The target is an N-acetyltransferase from Verrucomicrobiota: MREDIVIRAAEQKDLPGILRIYNEAVLNTTATYDYEPRTLEHRQLWFEDHLRINFPIYVAESTDGEILGWSSLSRYHDRQGFQFTAENSVYVATNCRGQGIGFSLLNPLIAAAKLLNLHAIIAAVDAENRVSIRLHERLGFKVVAHFPQVGFKFGRWLDMIYLQILLPEVNPTNNEPIG

The starting binder is a nanobody: QVQLVESGGGLVQAGDSLRLSCAASGRTFNILAMAWFRQAPGKEREFVAAIGWRGGATYYADSVRGRFTISKDNAKNTVNLRMNSLKSEDTAIYYCAAGPILNILDINEPKGYEYWGQGTQVTVSS

Folding the sequences together gives this model.
């Protein structure tokens, strides 16, 4: 990663840059299976939900203040039995790829998951996105599922790969430290 | 935007126990860990213990492992440090810290923590 790139927690002011990167992915890639660009209002609600449950959103910022990428943890599923599992997202601006930004955005999500007492992180990745699969594997994720033809975009059927990392933990119901 | 207030310091004798508390108030989003650091006269501030925001994950300096216990009351956003078998070398100002911890390797470094309390004195006489 370039030495002039800063990884930090997202702030309200970052939402336009986060949205721009996401909407470019919507229109031009299979990194998301959304078809239509999201609005700033949608991203505002998304941001406030992360604040409410204290799940992280990180940004990669240039010295000029440009947002070059972002990452987040989100709730994996709303049923209580999944409360210790999160799903991650990592997005890097197209012109900034190949500079280690994805690694630098994913690594703090792993630290945050440990500090939030989470047991697992799940990543859902388009099967053709070999760069993202290798990035996750480098950070200790393992491929655990392949769902053929569950997505459809750009006139073709898409396979979803699921990767998982399990985190060392104390008992999730015990708030006392292990001495 | 986050205020940390320590309490519980004092003068004790070697072998005694003491309990420090630190209450966090304000806008605590993006805070992922709370920690205790200490500073003895003429020395650099050193790590004592840290705990993840939701409890469970704990970290200790080797010099206090087995003697000190960090815990967190999530309902009150209060971190406690129970210090047993105190020694004269534990004499220091104890500072509460809170921060985002972007890299887990910074859990024991001051740079991992954005907010700091004013400190509470612990003095252990022999």
């Amino acid at each position: 990663m370039r030495e002039d790139i800063v990884i930090r927690a997202a702030e309200q002011k970052d939402l336009p840059g986060i949205l721009r990167i996401y909407n470019e992915a919507v229109l031009n890639t299979t990194a998301t299976y959304d078809y239509e660009p999201r609005t700033l209002e949608h991203r505002q609600l998304w941001f406030e939900d992360h604040l409410r449950i204290n799940f992280p959103i990180y940004v990669a910022e240039s010295t000029d203040g440009e947002i070059l990428g972002w990452s987040s943890l989100s709730r994996y599923h709303d049923r209580q039995g999944f409360q210790f599992t999160a799903e991650n997202s990592v997005y890097v601006a197209t012109n900034c790829r190949g500079q280690g930004i994805g690694f630098s955005l994913l690594n703090p999500l792993i630290a945050a998951a440990k500090l939030l007492n989470l047991h697992a992180i799940i990543a859902a990745v388009d099967a053709e996105n070999r760069v993202s699969i290798r990035l996750h594997e480098r950070l200790g994720f393992k491929v655990v599922a392949h769902f053929p033809q569950v997505g459809f975009k750009f006139g073709r059927w898409l396979d979803m790969i699921y990767l998982q990392i399990l985190l060392p933990e104390v008992n999730p119901t015990n708030n006392e430290p292990i001495g | 935007q986050v205020q940390l207030v320590e309490s519980g310091g004092g003068l004790v004798q070697a072998g005694d126990s003491l309990r420090l508390s630190c209450a966090a108030s304000g806008r605590t989003f993006n805070i992922l860990a709370m920690a205790w650091f200490r500073q003895a006269p003429g020395k650099e501030r050193e790590f004592v213990a840290a705990i993840g925001w939701r409890g469970g994950a704990t970290y200790y300096a080797d010099s206090v492992r087995g003697r000190f216990t960090i815990s967190k009351d999530n309902a009150k956003n209060t971190v406690n440090l129970r210090m047993n078998s105190l020694k004269s070398e534990d004499t220091a100002i104890y500072y509460c810290a809170a921060g985002p911890i972007l890299n887990i390797l910074d859990i024991n470094e001051p740079k991992g923590y954005e907010y700091w309390g004013q400190g509470t004195q612990v003095t252990v006489s022999s």

Numbering runs sequentially along each chain, not by an antibody scheme. The target site includes a loop carrying Asn54, Phe55 and Pro56, flanked by helical His50 and Leu51 and by strand residues Ile57 and Tyr58. Another helix presents the nonpolar Pro108, Ala111, Ala112, Leu115 and Leu116. All structures and binding effects here come from computation, not experiment. Each variant is built on the best design so far, the parent sequence.

Binder Thr28, in CDR1, only grazes target Asn54. Does T28Y give the target a stronger partner? No, a weaker one is predicted. The variant has no reliable pose, so the contacts offer no explanation.

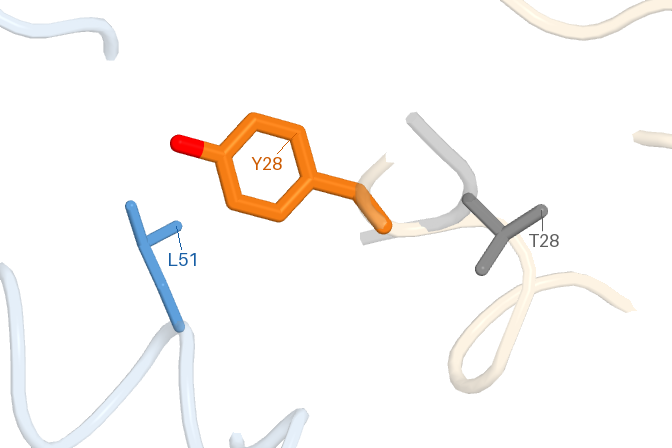
T28Y is overlaid on the parent pose near target Leu51, with the old side chain gray, the new one orange and the target blue. Each close-up shows one of several predicted models, with close polar atoms joined by dashes; a bond that most other predictions lack is treated as absent in the text.

Binder Thr58 makes no lasting contact, while Leu102, in CDR3, rests on target Tyr58. After T58I+L102Y, how well does the nanobody bind? Probably less well than before. Ile58 stays unengaged, and Tyr102 meets target Arg8 and Tyr58 and hydrogen-bonds to the target's Ala9 backbone. These added contacts do not explain the decline.

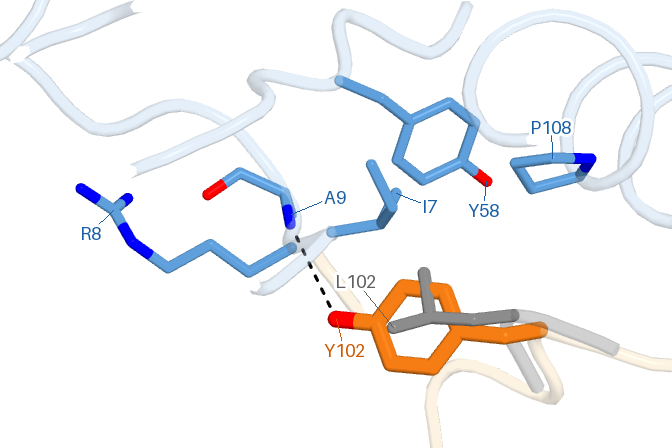
L102Y is shown with target Arg8, Ala9 and Tyr58.

Binder Ile31 hydrogen-bonds through its backbone to target Asn54, and Gly56, in CDR2, brushes target Asn117 and Val170. Is it true, as a colleague might think, that I31T+G56N binds more poorly? Yes, far more poorly in the prediction. No dependable pose emerges, and either mutation could be responsible.

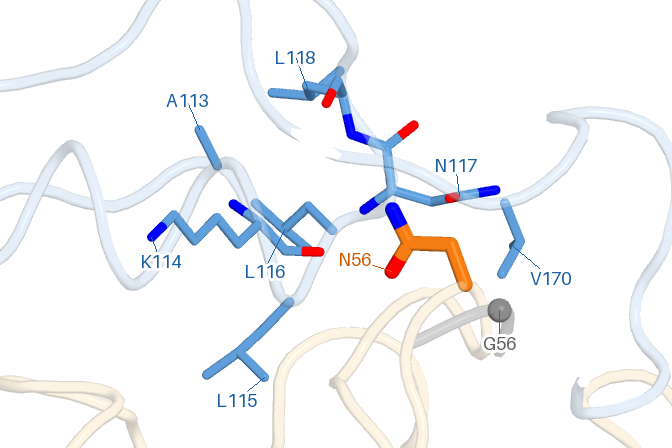
G56N is overlaid on the parent pose near target Asn117 and Val170.

Binder Arg54, in CDR2, lies against target Leu116 and hydrogen-bonds to the backbone of target Ile53. Does R54S strengthen or weaken the complex? It weakens the modelled complex. The pose is uncertain, but serine may give up arginine's reach and offer nothing in return.

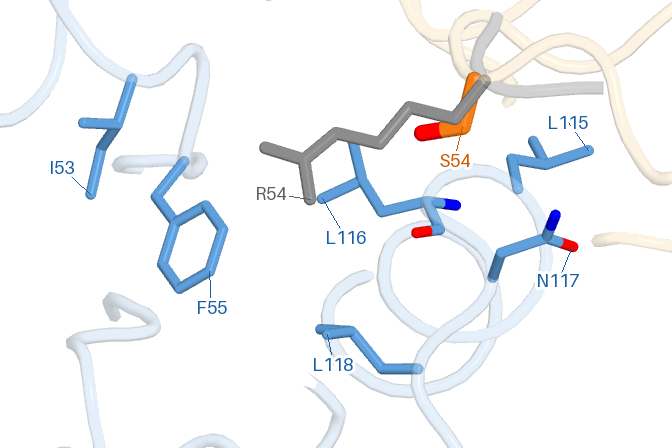
R54S is shown with target Ile53, Leu115 and Leu116.

Binder Ile104, in CDR3, presses on target Leu115, while binder Asn108 has no regular partner. Should we expect I104G+N108S to boost binding? No, expect a steep decline. The variant cannot be placed reliably. Lost hydrophobic contact at 104 is a plausible cause, though this pair does not isolate it.

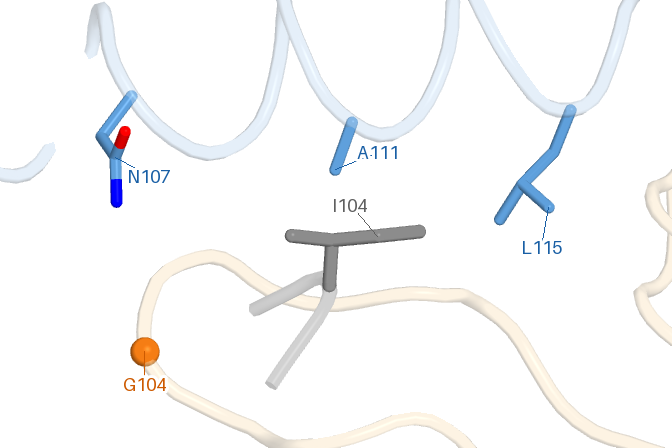
I104G is overlaid on the parent pose beside target Asn107, Ala111 and Leu115.

Binder Phe29, in CDR1, leans on target Leu51, and Gly56 skims target Asn117 and Val170. Does F29Y+G56N bind more tightly or more loosely than the parent sequence? Much more loosely, by the computation. With two mutations and no trustworthy pose, we cannot assign the loss to either.

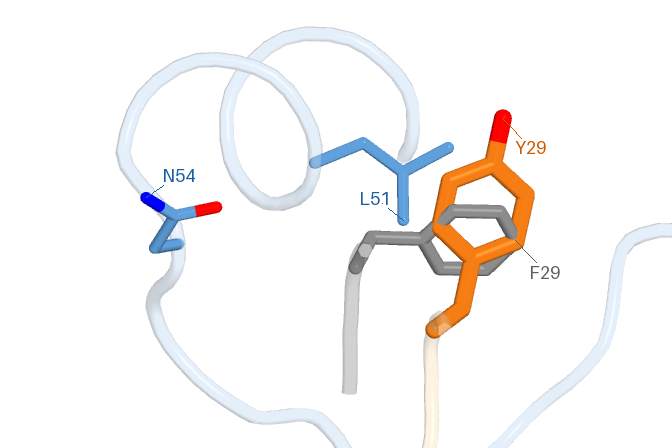
F29Y is shown with target Leu51 and Asn54.

Binder Asn30 touches target Ala9 and hydrogen-bonds through its backbone to target Asn54, while Gly56 remains at the fringe. Does N30S+G56N give the target a stronger partner? No, a weaker one is expected. Ser30 only grazes target Ala9 and Asn54, while Asn56 settles against target Asn117. That gain may not repay the loosened CDR1 contacts.

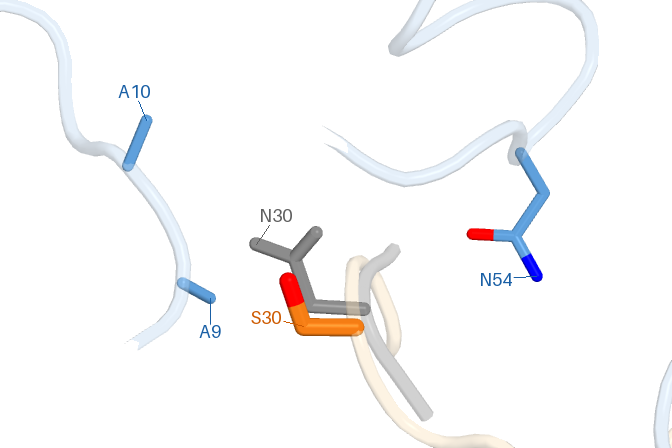
N30S is shown with target Ala9, Ala10 and Asn54.

Binder Arg54 still reaches target Ile53 and Leu116. After R54G, how well does the nanobody bind? Probably better than before, and this variant becomes the parent sequence. The pose shifts, Gly54 forms a backbone-to-backbone hydrogen bond with target Leu115, and binder Trp53 gains contact with target Leu116. Since serine fared worse here, simply removing arginine seems insufficient. Glycine's backbone freedom may let CDR2 fit against the end of the target helix.

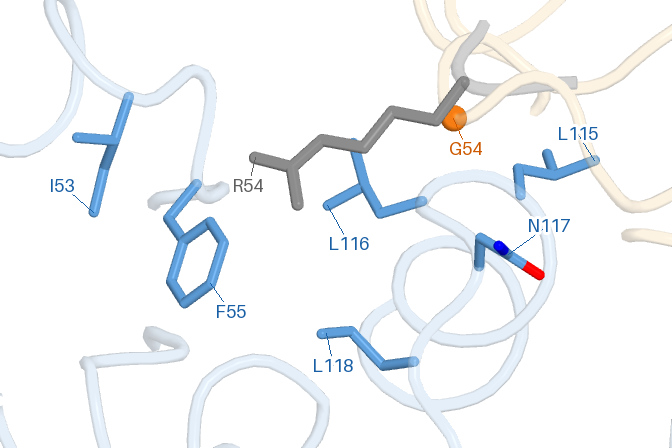
R54G is shown with target Ile53, Leu115 and Leu116.

Binder Leu102 and Ile104 rest on target Tyr58 and Leu115, respectively. Is our colleague justified in suspecting that L102P+I104A binds more poorly? Yes, the prediction agrees. Neither new residue holds a steady contact. In a shifted pose, binder Tyr59 meets target Leu115 and binder Leu105 meets target Ala111, apparently too little to replace the original hydrophobic contacts.

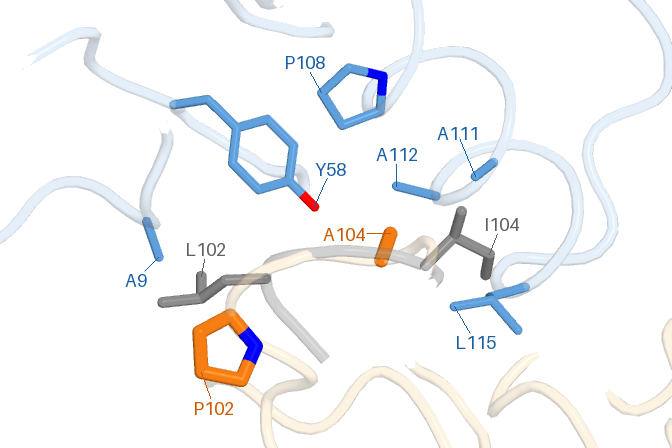
L102P+I104A is shown near target Tyr58 and Leu115, with the parent overlaid on the new pose.

Now consider binder Ile104 alone, lying against target Leu115. Does I104T strengthen or weaken the complex? It greatly weakens the predicted complex. No reliable pose results, but this single mutation shows that the position matters. Threonine keeps isoleucine's branching yet is shorter and polar, which suggests that the target leucine needs a sizeable nonpolar neighbor.

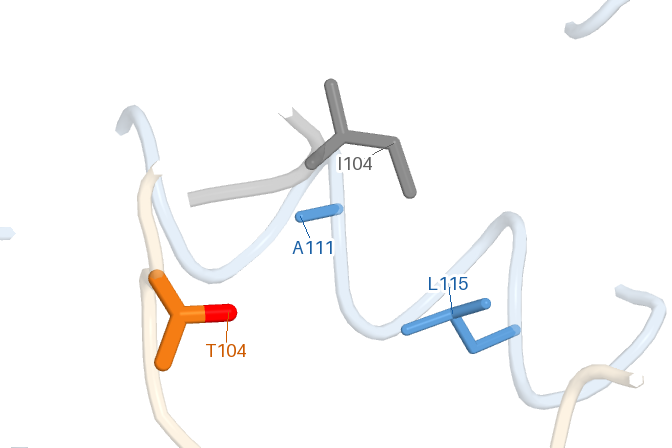
I104T is overlaid on the parent pose beside target Ala111 and Leu115.

Should we expect L102E+I104A, which replaces the binder side chains on target Tyr58 and Leu115, to boost binding? No, expect a large decline. The pose is unresolved. Compared with L102P+I104A, the heavier loss suggests that glutamate suits position 102 even less than proline, perhaps because burying a charge is costly.

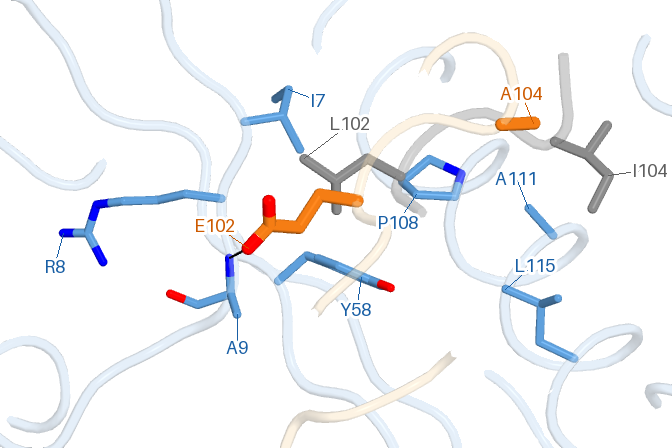
L102E+I104A is shown with target Tyr58, Pro108 and Leu115.

Binder Leu32, in CDR1, nestles among target Ala112, Leu115 and Leu116, while binder Tyr59 just reaches target Leu115. Does L32R+Y59I bind more tightly or more loosely? Far more loosely, in the model. There is no dependable pose to inspect. A charge on that nonpolar patch is a likely cause, although Y59I may contribute.

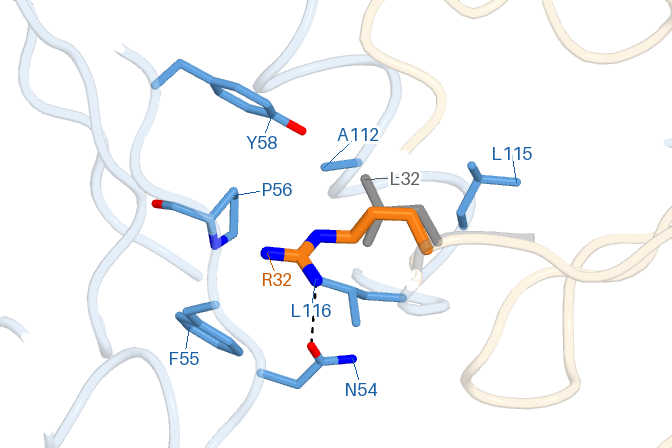
L32R is shown with target Ala112, Leu115 and Leu116.

Binder Leu32 occupies that same patch, and Gly54 bonds to the backbone of target Leu115. Does L32E+G54Q give the target a stronger partner? No, a much weaker one is predicted, and its placement is uncertain. Glutamate may resist burial, glutamine may restrict the CDR2 backbone, or both.

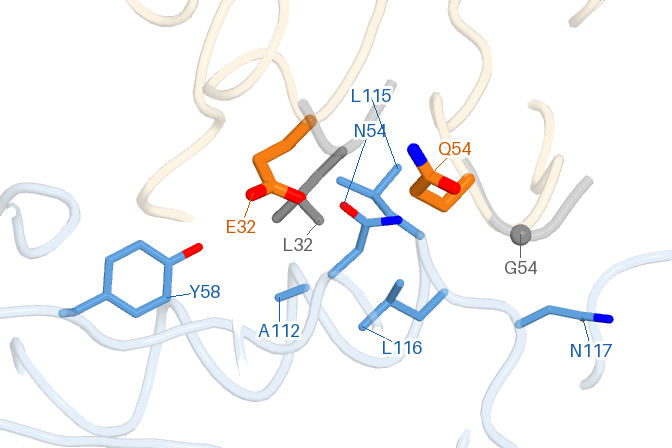
L32E+G54Q is shown with target Ala112, Leu115 and Leu116.

Binder Phe29 contacts target Leu51, and Asn30 engages target Ala9 and Asn54. After F29Y+N30G, how well does the nanobody bind? Probably far better than before, so both mutations join R54G in the parent sequence. In a shifted pose, Tyr29 lies against target His50, Leu51 and Asn54 and hydrogen-bonds to the backbones of target Phe55 and Ile57. Gly30 keeps the backbone bond to target Asn54, which binder Trp53 now also touches.

Recall that F29Y fared badly alongside G56N. Glycine next door may let the tyrosine hydroxyl reach the target backbone, or G56N may have masked a benefit. Neither mutation can claim the gain alone.

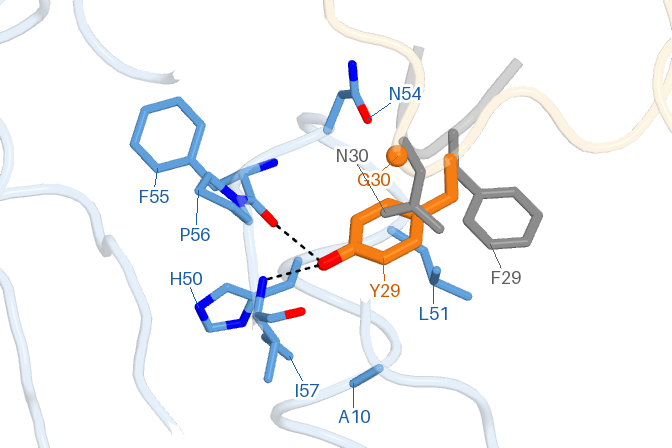
F29Y+N30G is shown with target His50, Leu51, Asn54, Phe55 and Ile57.

Binder Leu32 covers target Ala112, Leu115 and Leu116, while Leu105 has no consistent contact. Is it true, as our colleague supposes, that L32Y+L105K binds more poorly? No, it is predicted to bind more strongly, and both mutations carry forward. The pose moves again. Tyr32 keeps leucine's partners, adds target Asn54 and Pro56, and hydrogen-bonds to that asparagine's backbone. Lys105 remains unengaged, so tyrosine is the likelier contributor, though it is not tested alone. Unlike arginine or glutamate, it can cover a nonpolar patch and offer a hydrogen bond without bringing a charge.

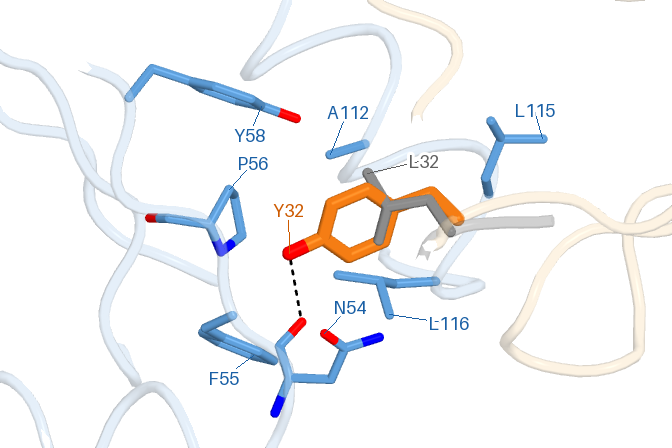
L32Y is shown with target Asn54, Pro56, Ala112, Leu115 and Leu116.

Binder Gly54 pairs backbone to backbone with target Leu115. Does G54Y strengthen or weaken the complex? It weakens the computed complex. Tyr54 touches target Leu116 and hydrogen-bonds to target Asn54, and the binder's Gly55 backbone bonds to target Asn117. But binder Trp53 loses its bond to target Leu115 and its contact with Leu116, and binder Tyr59 leaves Leu115. The ring seems to win its contacts at its neighbors' expense.

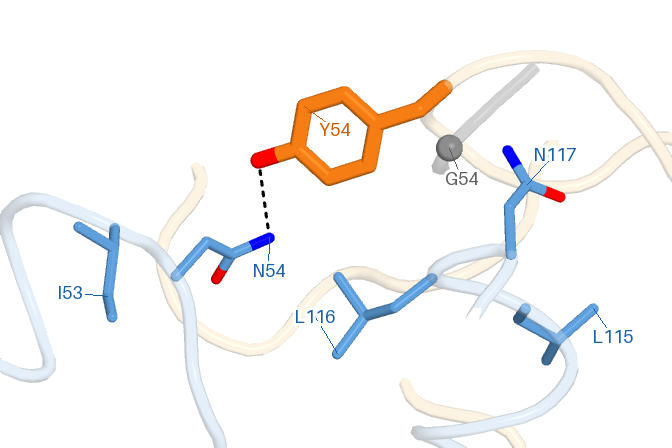
G54Y is shown with target Asn54, Leu115, Leu116 and Asn117.

The best design overall carries F29Y+N30G+L32Y+R54G+L105K. Its interface is confidently modelled, and it is predicted to bind far better than the starting nanobody.

Its sequence is: QVQLVESGGGLVQAGDSLRLSCAASGRTYGIYAMAWFRQAPGKEREFVAAIGWGGGATYYADSVRGRFTISKDNAKNTVNLRMNSLKSEDTAIYYCAAGPILNIKDINEPKGYEYWGQGTQVTVSS

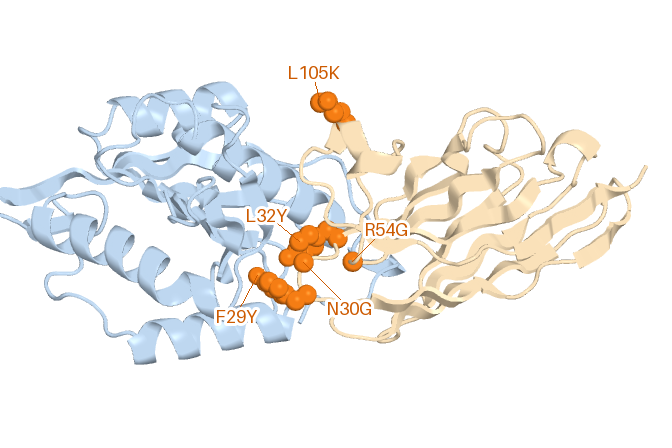
The whole final complex shows the target in pale blue and the binder in pale orange, with side chains that differ from the start as orange spheres.

So what does this target want from a binder? The predictions favor surrounding target Leu115 with nonpolar and aromatic side chains, here binder Tyr32, Ala33, Tyr59, Ile101 and Ile104, while binder Trp53 and Gly54 hydrogen-bond to its backbone. Among the residues tried, they favor glycine at binder position 54, isoleucine at 104, and leucine at 102, which lies against target Tyr58 and Pro108.

Around the target's Asn54 loop, they favor tyrosines at binder positions 29 and 32, combining ring contact with hydrogen bonds to the target backbone. Between these, binder Gly30 and Ile31 hold target Asn54 through their own backbones.

The predictions disfavor a small or polar residue at binder position 104 and a side chain at 54. Charges at 32 or 102, and G56N, also look best avoided, though each appears only alongside another mutation.